# Interface Determinants of a Minibinder Against a Putative Gamma-Glutamylcyclotransferase

The starting design is a 79-residue minibinder that lays two helices against a putative gamma-glutamylcyclotransferase from Brassicaceae.

Starting design: SRRPTRAERQRELNSIAAEFLRLQDEYADWLDEERRLRRAAGGRLSRRDRRRLRREARELKDGFDLVFLKFLRWLGISV

Target, possibly one domain of the protein: MTSSDHSPSHNVFVYGSFQEPAIVGLILECTPVIVSAQLHGFHRYRLKGRLHPCIAPSETGVINGKVLTGLTDSQLQNLDMIEGAEYERKTVEVVLTDTSQKMQVEAFIWANKDDPDMYGEWDFEEWKRLHMEKFIEASKKFIEWKKNPDGRGREEFEKFVQEDPPVA

Modelled complex:
Amino acid sequence: MTSSDHSPSHNVFVYGSFQEPAIVGLILECTPVIVSAQLHGFHRYRLKGRLHPCIAPSETGVINGKVLTGLTDSQLQNLDMIEGAEYERKTVEVVLTDTSQKMQVEAFIWANKDDPDMYGEWDFEEWKRLHMEKFIEASKKFIEWKKNPDGRGREEFEKFVQEDPPVA
Amino acid sequence: SRRPTRAERQRELNSIAAEFLRLQDEYADWLDEERRLRRAAGGRLSRRDRRRLRREARELKDGFDLVFLKFLRWLGISV
């Protein structure tokens, strides 16, 4: 059941790991309707030392991504907290892939447009192949450890920290 | 703007883990104190003790939530 029929709804263009419904369900604890879209005028960069992308203006750039539709104010606030100050949330126009309709949506744009850490092109299929399974496994373990704050999962968590975790 | 080394990444993860484990220790202490106070009060906590324990429990929950967000950022979660 939605939180309210009269709540403002927010549509968010996602272009990294949140393009995967399993990730959205695991981390955001919601199941929005997700539609394919393109954002023009931006390029999706890799970031040195990070596994996640960023976007910044680029005259000829086109990004294939998704729109998470119908998010509540609370869900959008959670995204703001997750992304932090390294991104700025801005309204942009996307073209929905299936209908060619234009839509005004929110997107998280890298705040430092001249960041020397931005390079290359971030590839979602590559991320899914190389990192997604380990990301999901690690996130599930952490969620379980968080639910058991009395320390019963401590030994397992300590072993996880000592193993070789995913590298950027 | 340099790419972090494997050692720098590991040190960051160790810091996140240490914070998490400290919070677990604090929660264990909180549980012991709650049981002690309940025994001393014959099974019923005073309103003041109940309010204090609830505030402390909320602070612990907020701490665990923050550590989780740091871990997600370390893993590379992003929009």

The binder's first helix runs along target W145, F157 and V161, while its second meets target F135, A138 and F142. Its N-terminal loop lies beside target K48 and G49, and its C-terminal tail reaches target V14 through F18.

All structures here are models, and the changes in binding estimated from them have not been tested by experiment. Each round introduces one mutation into the parent, the best design so far, which is replaced only when predicted binding improves.

## 1. Q10->K

With Q10->K, in the first helix, predicted binding is weaker. The glutamine hydrogen-bonds to the backbone of target V161. Lysine may reproduce that bond poorly, although the mutant cannot be placed reliably enough to tell.

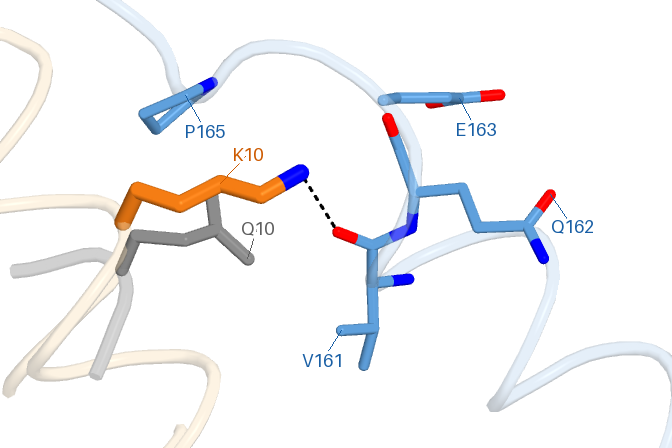
Q10->K is shown with the old side chain in gray, the new one in orange, and target V161, Q162, E163 and P165 in blue. In every panel, a dashed line is a polar contact in that particular model; the discussion ignores those that don't recur across predictions.

## 2. R6->N

R6->N, early in the first helix, is disfavored by the calculation. The arginine only grazes target V167 and the mutant's position is uncertain, so the contacts leave this result unexplained.

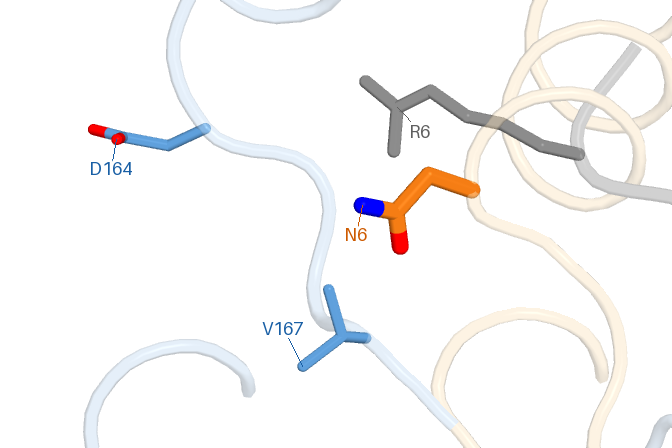
R6->N is shown beside target D164 and V167.

## 3. V79->I

V79->I, at the C-terminus, is expected to give a weaker binder. The valine nestles among target V14, Y15, F18, E83 and F108, with its backbone hydrogen-bonded to Y15, G16 and E83. No dependable arrangement emerges for isoleucine, whose extra carbon may crowd this site.

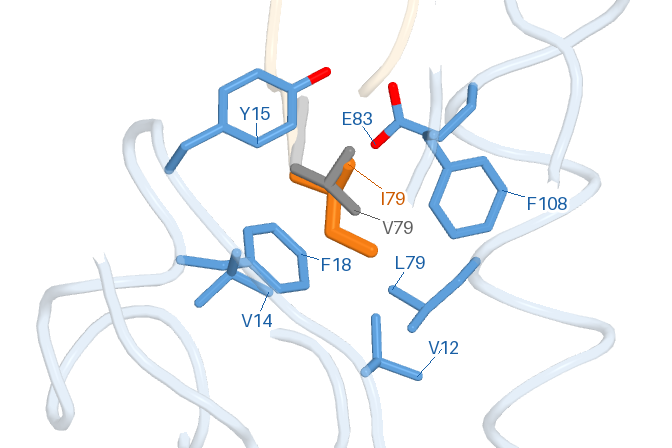
V79->I is shown among target V14, Y15, F18, E83 and F108.

## 4. W74->L

Predicted binding weakens with W74->L in the second helix. The tryptophan rests on target P165, a common pairing of aromatic ring and proline. Leucine presumably offers less surface to the proline, though its own contacts cannot be assigned.

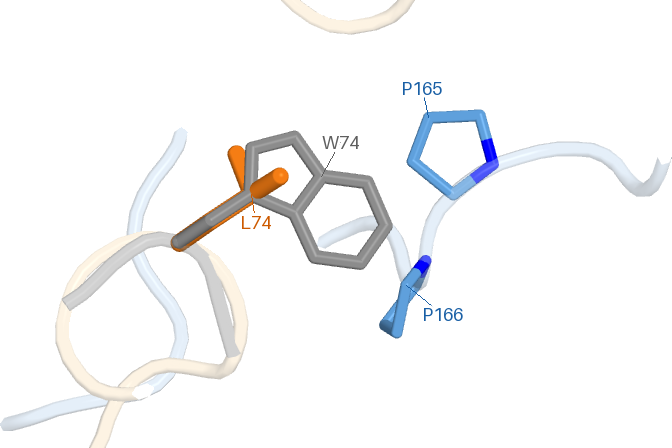
W74->L is shown with target P165 and P166.

## 5. F68->Q

The calculation disfavors F68->Q in the second helix. The phenylalanine lies against target F142, I143 and K146. The mutant's placement is unresolved, but a polar amide is probably a poor match for this largely hydrophobic patch.

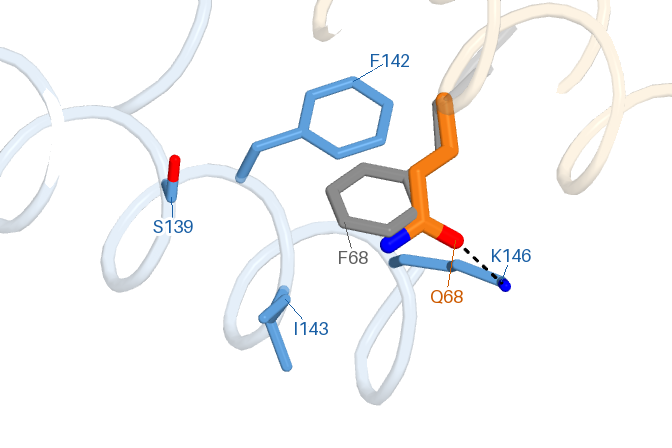
F68->Q is shown facing target F142, I143 and K146.

## 6. F20->N

F20->N, in the first helix, gives weaker predicted binding. The parent's ring sits against two target aromatics, W145 and F157. Small, polar asparagine is unlikely to cover them, although there is no trustworthy model of the mutant complex to confirm this.

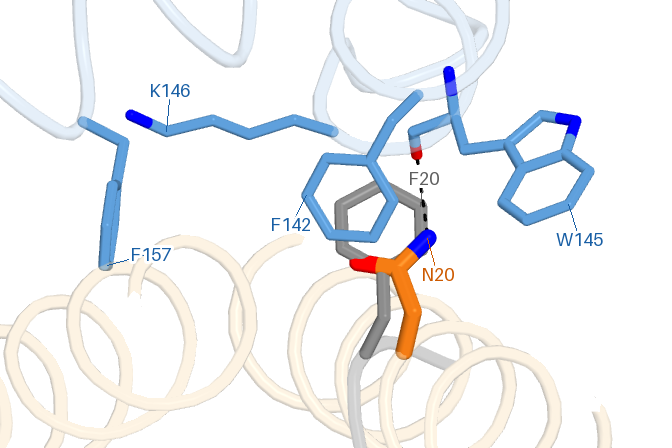
F20->N is shown with target F142, W145, K146 and F157.

## 7. F64->I

With F64->I, in the second helix, predicted binding is far stronger, and this design becomes the parent. Phenylalanine contacts target P149, whereas isoleucine meets both P149 and K146. Nearby, binder V67 loses contact with target F142. A compact aliphatic group may fit the hydrocarbon stem of the lysine better than a ring does, though these modest contact changes only partly account for so large a gain.

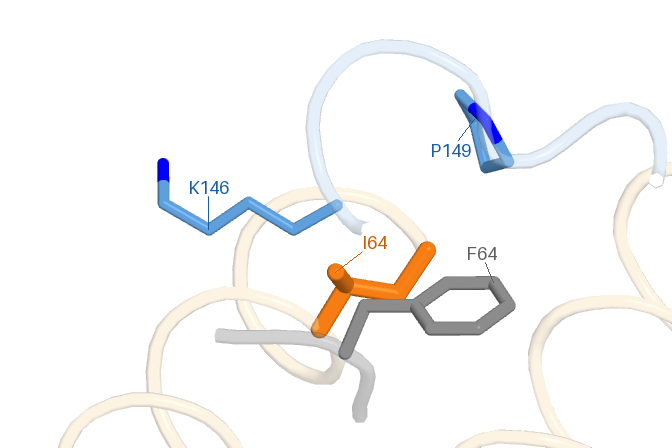
F64->I is shown beside target K146 and P149.

## 8. L75->Q

L75->Q, at the end of the second helix, is expected to give a far weaker binder. In the parent, leucine packs against target F135, A138 and P166. The mutant has no well-defined placement, but these nonpolar neighbors probably offer an amide little compensation for leaving water.

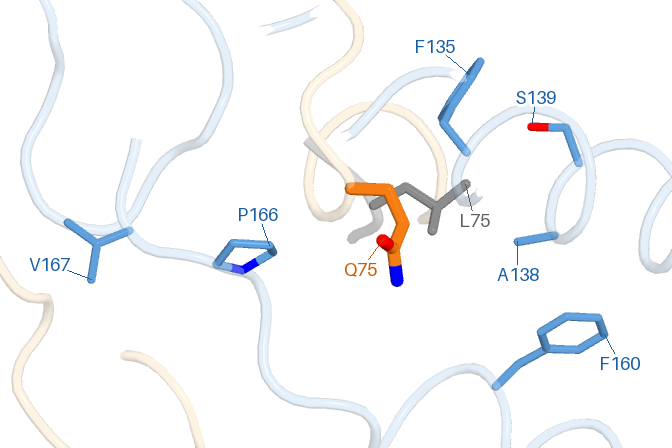
L75->Q is shown among target F135, A138 and P166.

## 9. L21->F

L21->F, in the first helix, is strongly disfavored by the calculation. Both side chains touch target R154, F157 and E158, but binder A17, one turn away, loses its contact with target F157. The bulkier, stiffer ring may keep its partners at the cost of unseating the adjacent helix surface.

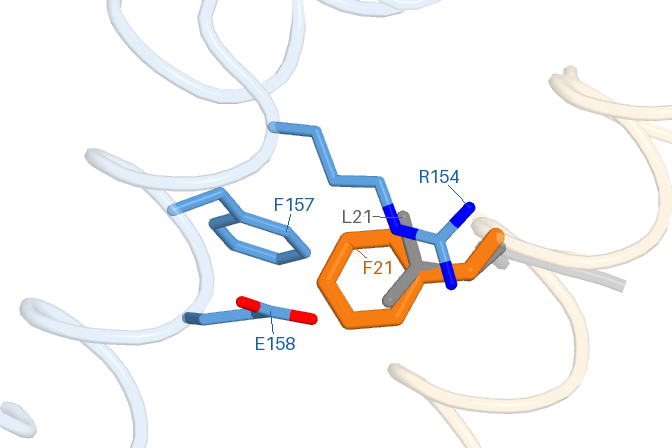
L21->F is shown against target R154, F157 and E158.

## 10. R9->K

R9->K, in the first helix, strengthens predicted binding and is carried forward. Arginine brushes target V167 and A168, while lysine keeps the positive charge and brushes only V167. Elsewhere, binder Q24 gains a hydrogen bond to the backbone of target N148, and binder V67 regains target F142. The benefit may be indirect, since the local contacts do not explain it.

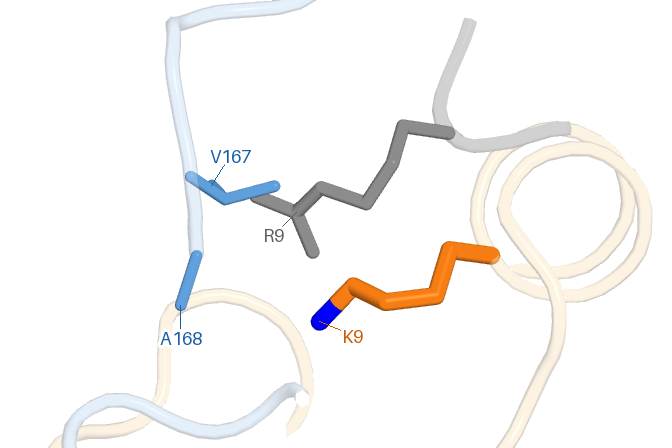
R9->K is shown near target V167 and A168.

## 11. L66->E

L66->E, in the second helix, leaves predicted binding essentially unchanged, and the parent stays. Leucine scarcely reaches target M81, whereas glutamate packs against it, but binder V67 loses target F142. These changes may offset each other, or this peripheral position may simply matter little.

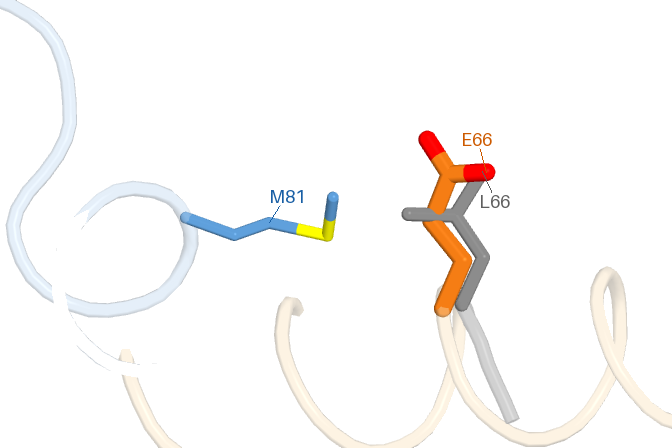
L66->E is shown beside target M81.

## 12. L75->Q

When L75->Q is made in the parent that now carries K9, predicted binding is again far weaker. Leucine's packing against target F135 and A138 gives way to glancing contacts with these residues, L51 and P166. Binder V67 and R73 also lose their respective contacts with target F142 and I82.

Gains elsewhere, including a salt bridge from binder R6 to target D164, do not make up the difference. Both rounds at this position suggest that it needs a hydrophobic side chain.

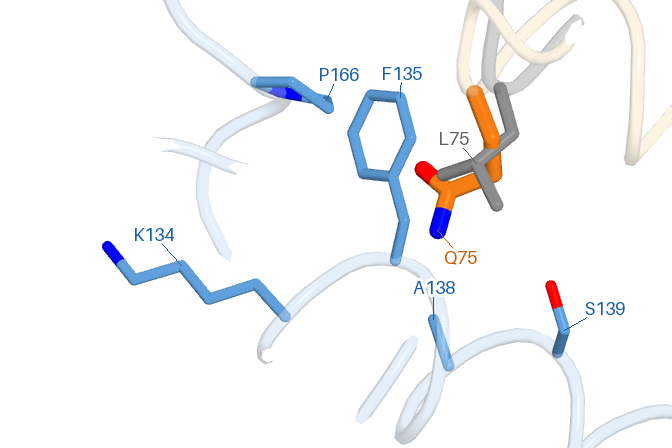
L75->Q is shown with target K134, F135, A138 and P166.

## 13. R3->A

R3->A, in the N-terminal loop, is favored by the calculation and gives the new parent. Arginine lies against target K48, while alanine sits on target G49. The binder backbone also gains hydrogen bonds, from S1 to target R50 and D115 and from R2 to target D117. Removing a long cationic side chain from beside target K48 and R50 plausibly eases repulsion and lets the terminus settle.

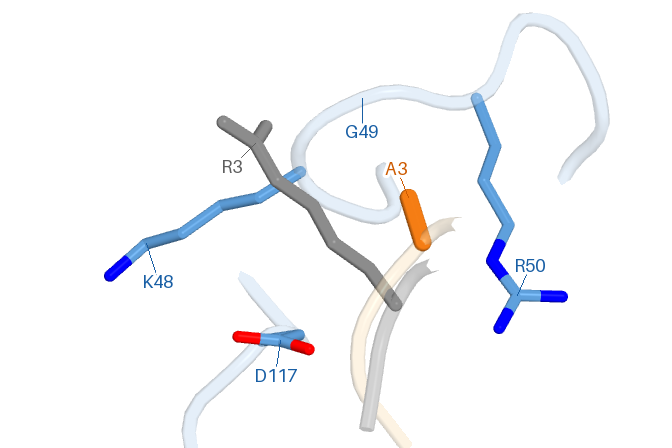
R3->A is shown near target K48, G49, R50 and D117.

## 14. F71->V

F71->V, in the second helix, makes predicted binding far weaker. Phenylalanine spans target A138, F142 and F160, but valine reaches only F142. The N-terminal hydrogen bonds just gained also disappear, although binder I77 picks up target I27. Valine is probably too small to fill this hydrophobic space.

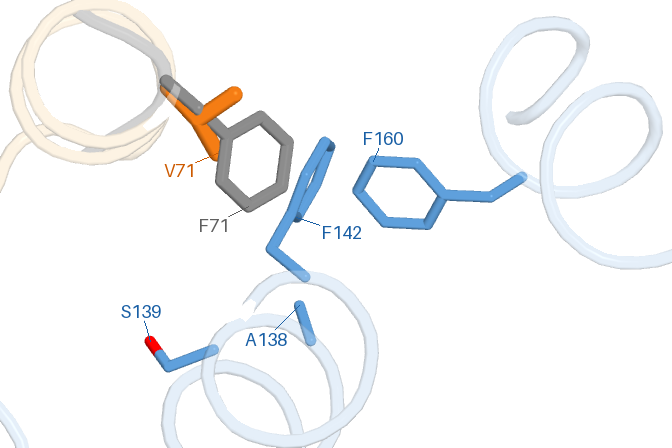
F71->V is shown among target A138, F142 and F160.

## 15. I64->M

The calculation is about neutral toward I64->M, so isoleucine remains. Both side chains pack against target K146, though the mutant lacks the bond from binder Q24 to target N148. Together with round 7, this suggests that the site suits an aliphatic chain, branched or not, better than a phenyl ring.

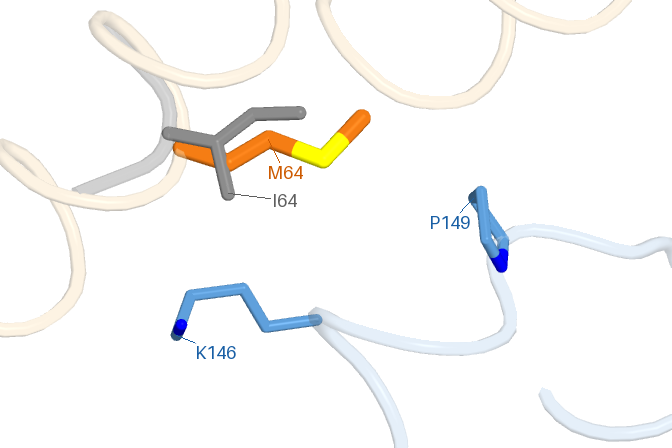
I64->M is shown beside target K146 and P149.

## 16. D25->W

D25->W, in the first helix, is expected to produce a weaker binder. Aspartate forms a salt bridge with target R154, whereas tryptophan finds no consistent partner. Binder L13 also loses target P165, while binder A3 gains target R50. Loss of the charge pair is the simplest explanation.

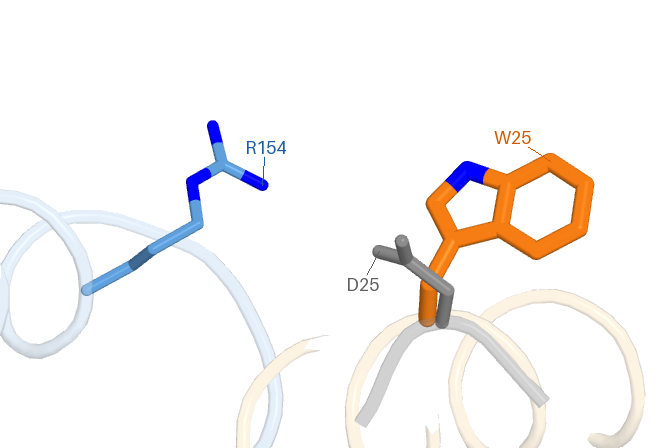
D25->W is shown opposite target R154.

## 17. F20->Y

With F20->Y, predicted binding is about the same, and the parent is kept. Phenylalanine here contacts target F142, W145, K146 and F157. Tyrosine retains W145 and F157 and adds a hydrogen bond to the W145 backbone. Among other shifts, binder Q24 exchanges its bond to target N148 for one to R154. The new polar contacts may balance the lost packing, and comparison with round 6 suggests that the ring matters most.

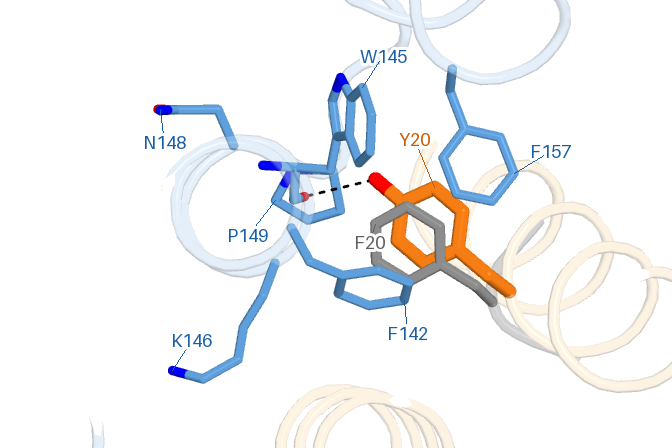
F20->Y is shown with target F142, W145, K146, N148 and F157.

## The final design and what the target favors

The best design is that of round 13, which combines F64->I, R9->K and R3->A and is expected to be a far stronger binder than the starting design.

Final design: SRAPTRAEKQRELNSIAAEFLRLQDEYADWLDEERRLRRAAGGRLSRRDRRRLRREARELKDGIDLVFLKFLRWLGISV

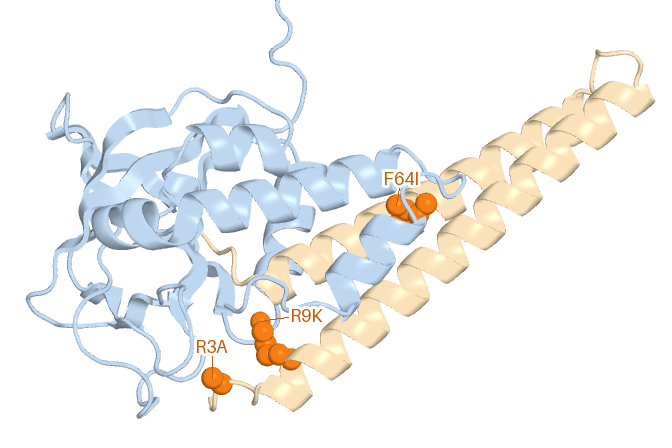
The final complex is shown with the target in pale blue, the binder in pale orange and the mutated side chains as orange spheres.

The predictions favor a closely fitted hydrophobic interface. Binder positions 20, 68 and 71 suit aromatic rings over the target surface around F142, W145, F157 and F160, with tyrosine tolerated at 20. Binder W74 covers target P165, L75 supplies a nonpolar group beside target A138, and position 64 suits isoleucine or methionine against target K146.

Around this core, the calculation favors keeping binder D25 opposite target R154 and binder Q10 on the backbone of target V161. It prefers a small, uncharged residue at binder position 3 and, for less clear reasons, lysine at 9 and arginine at 6. The changes it disfavors are polar amides in hydrophobic sites, smaller residues at 71 and 74, and added bulk at L21 or the terminal V79.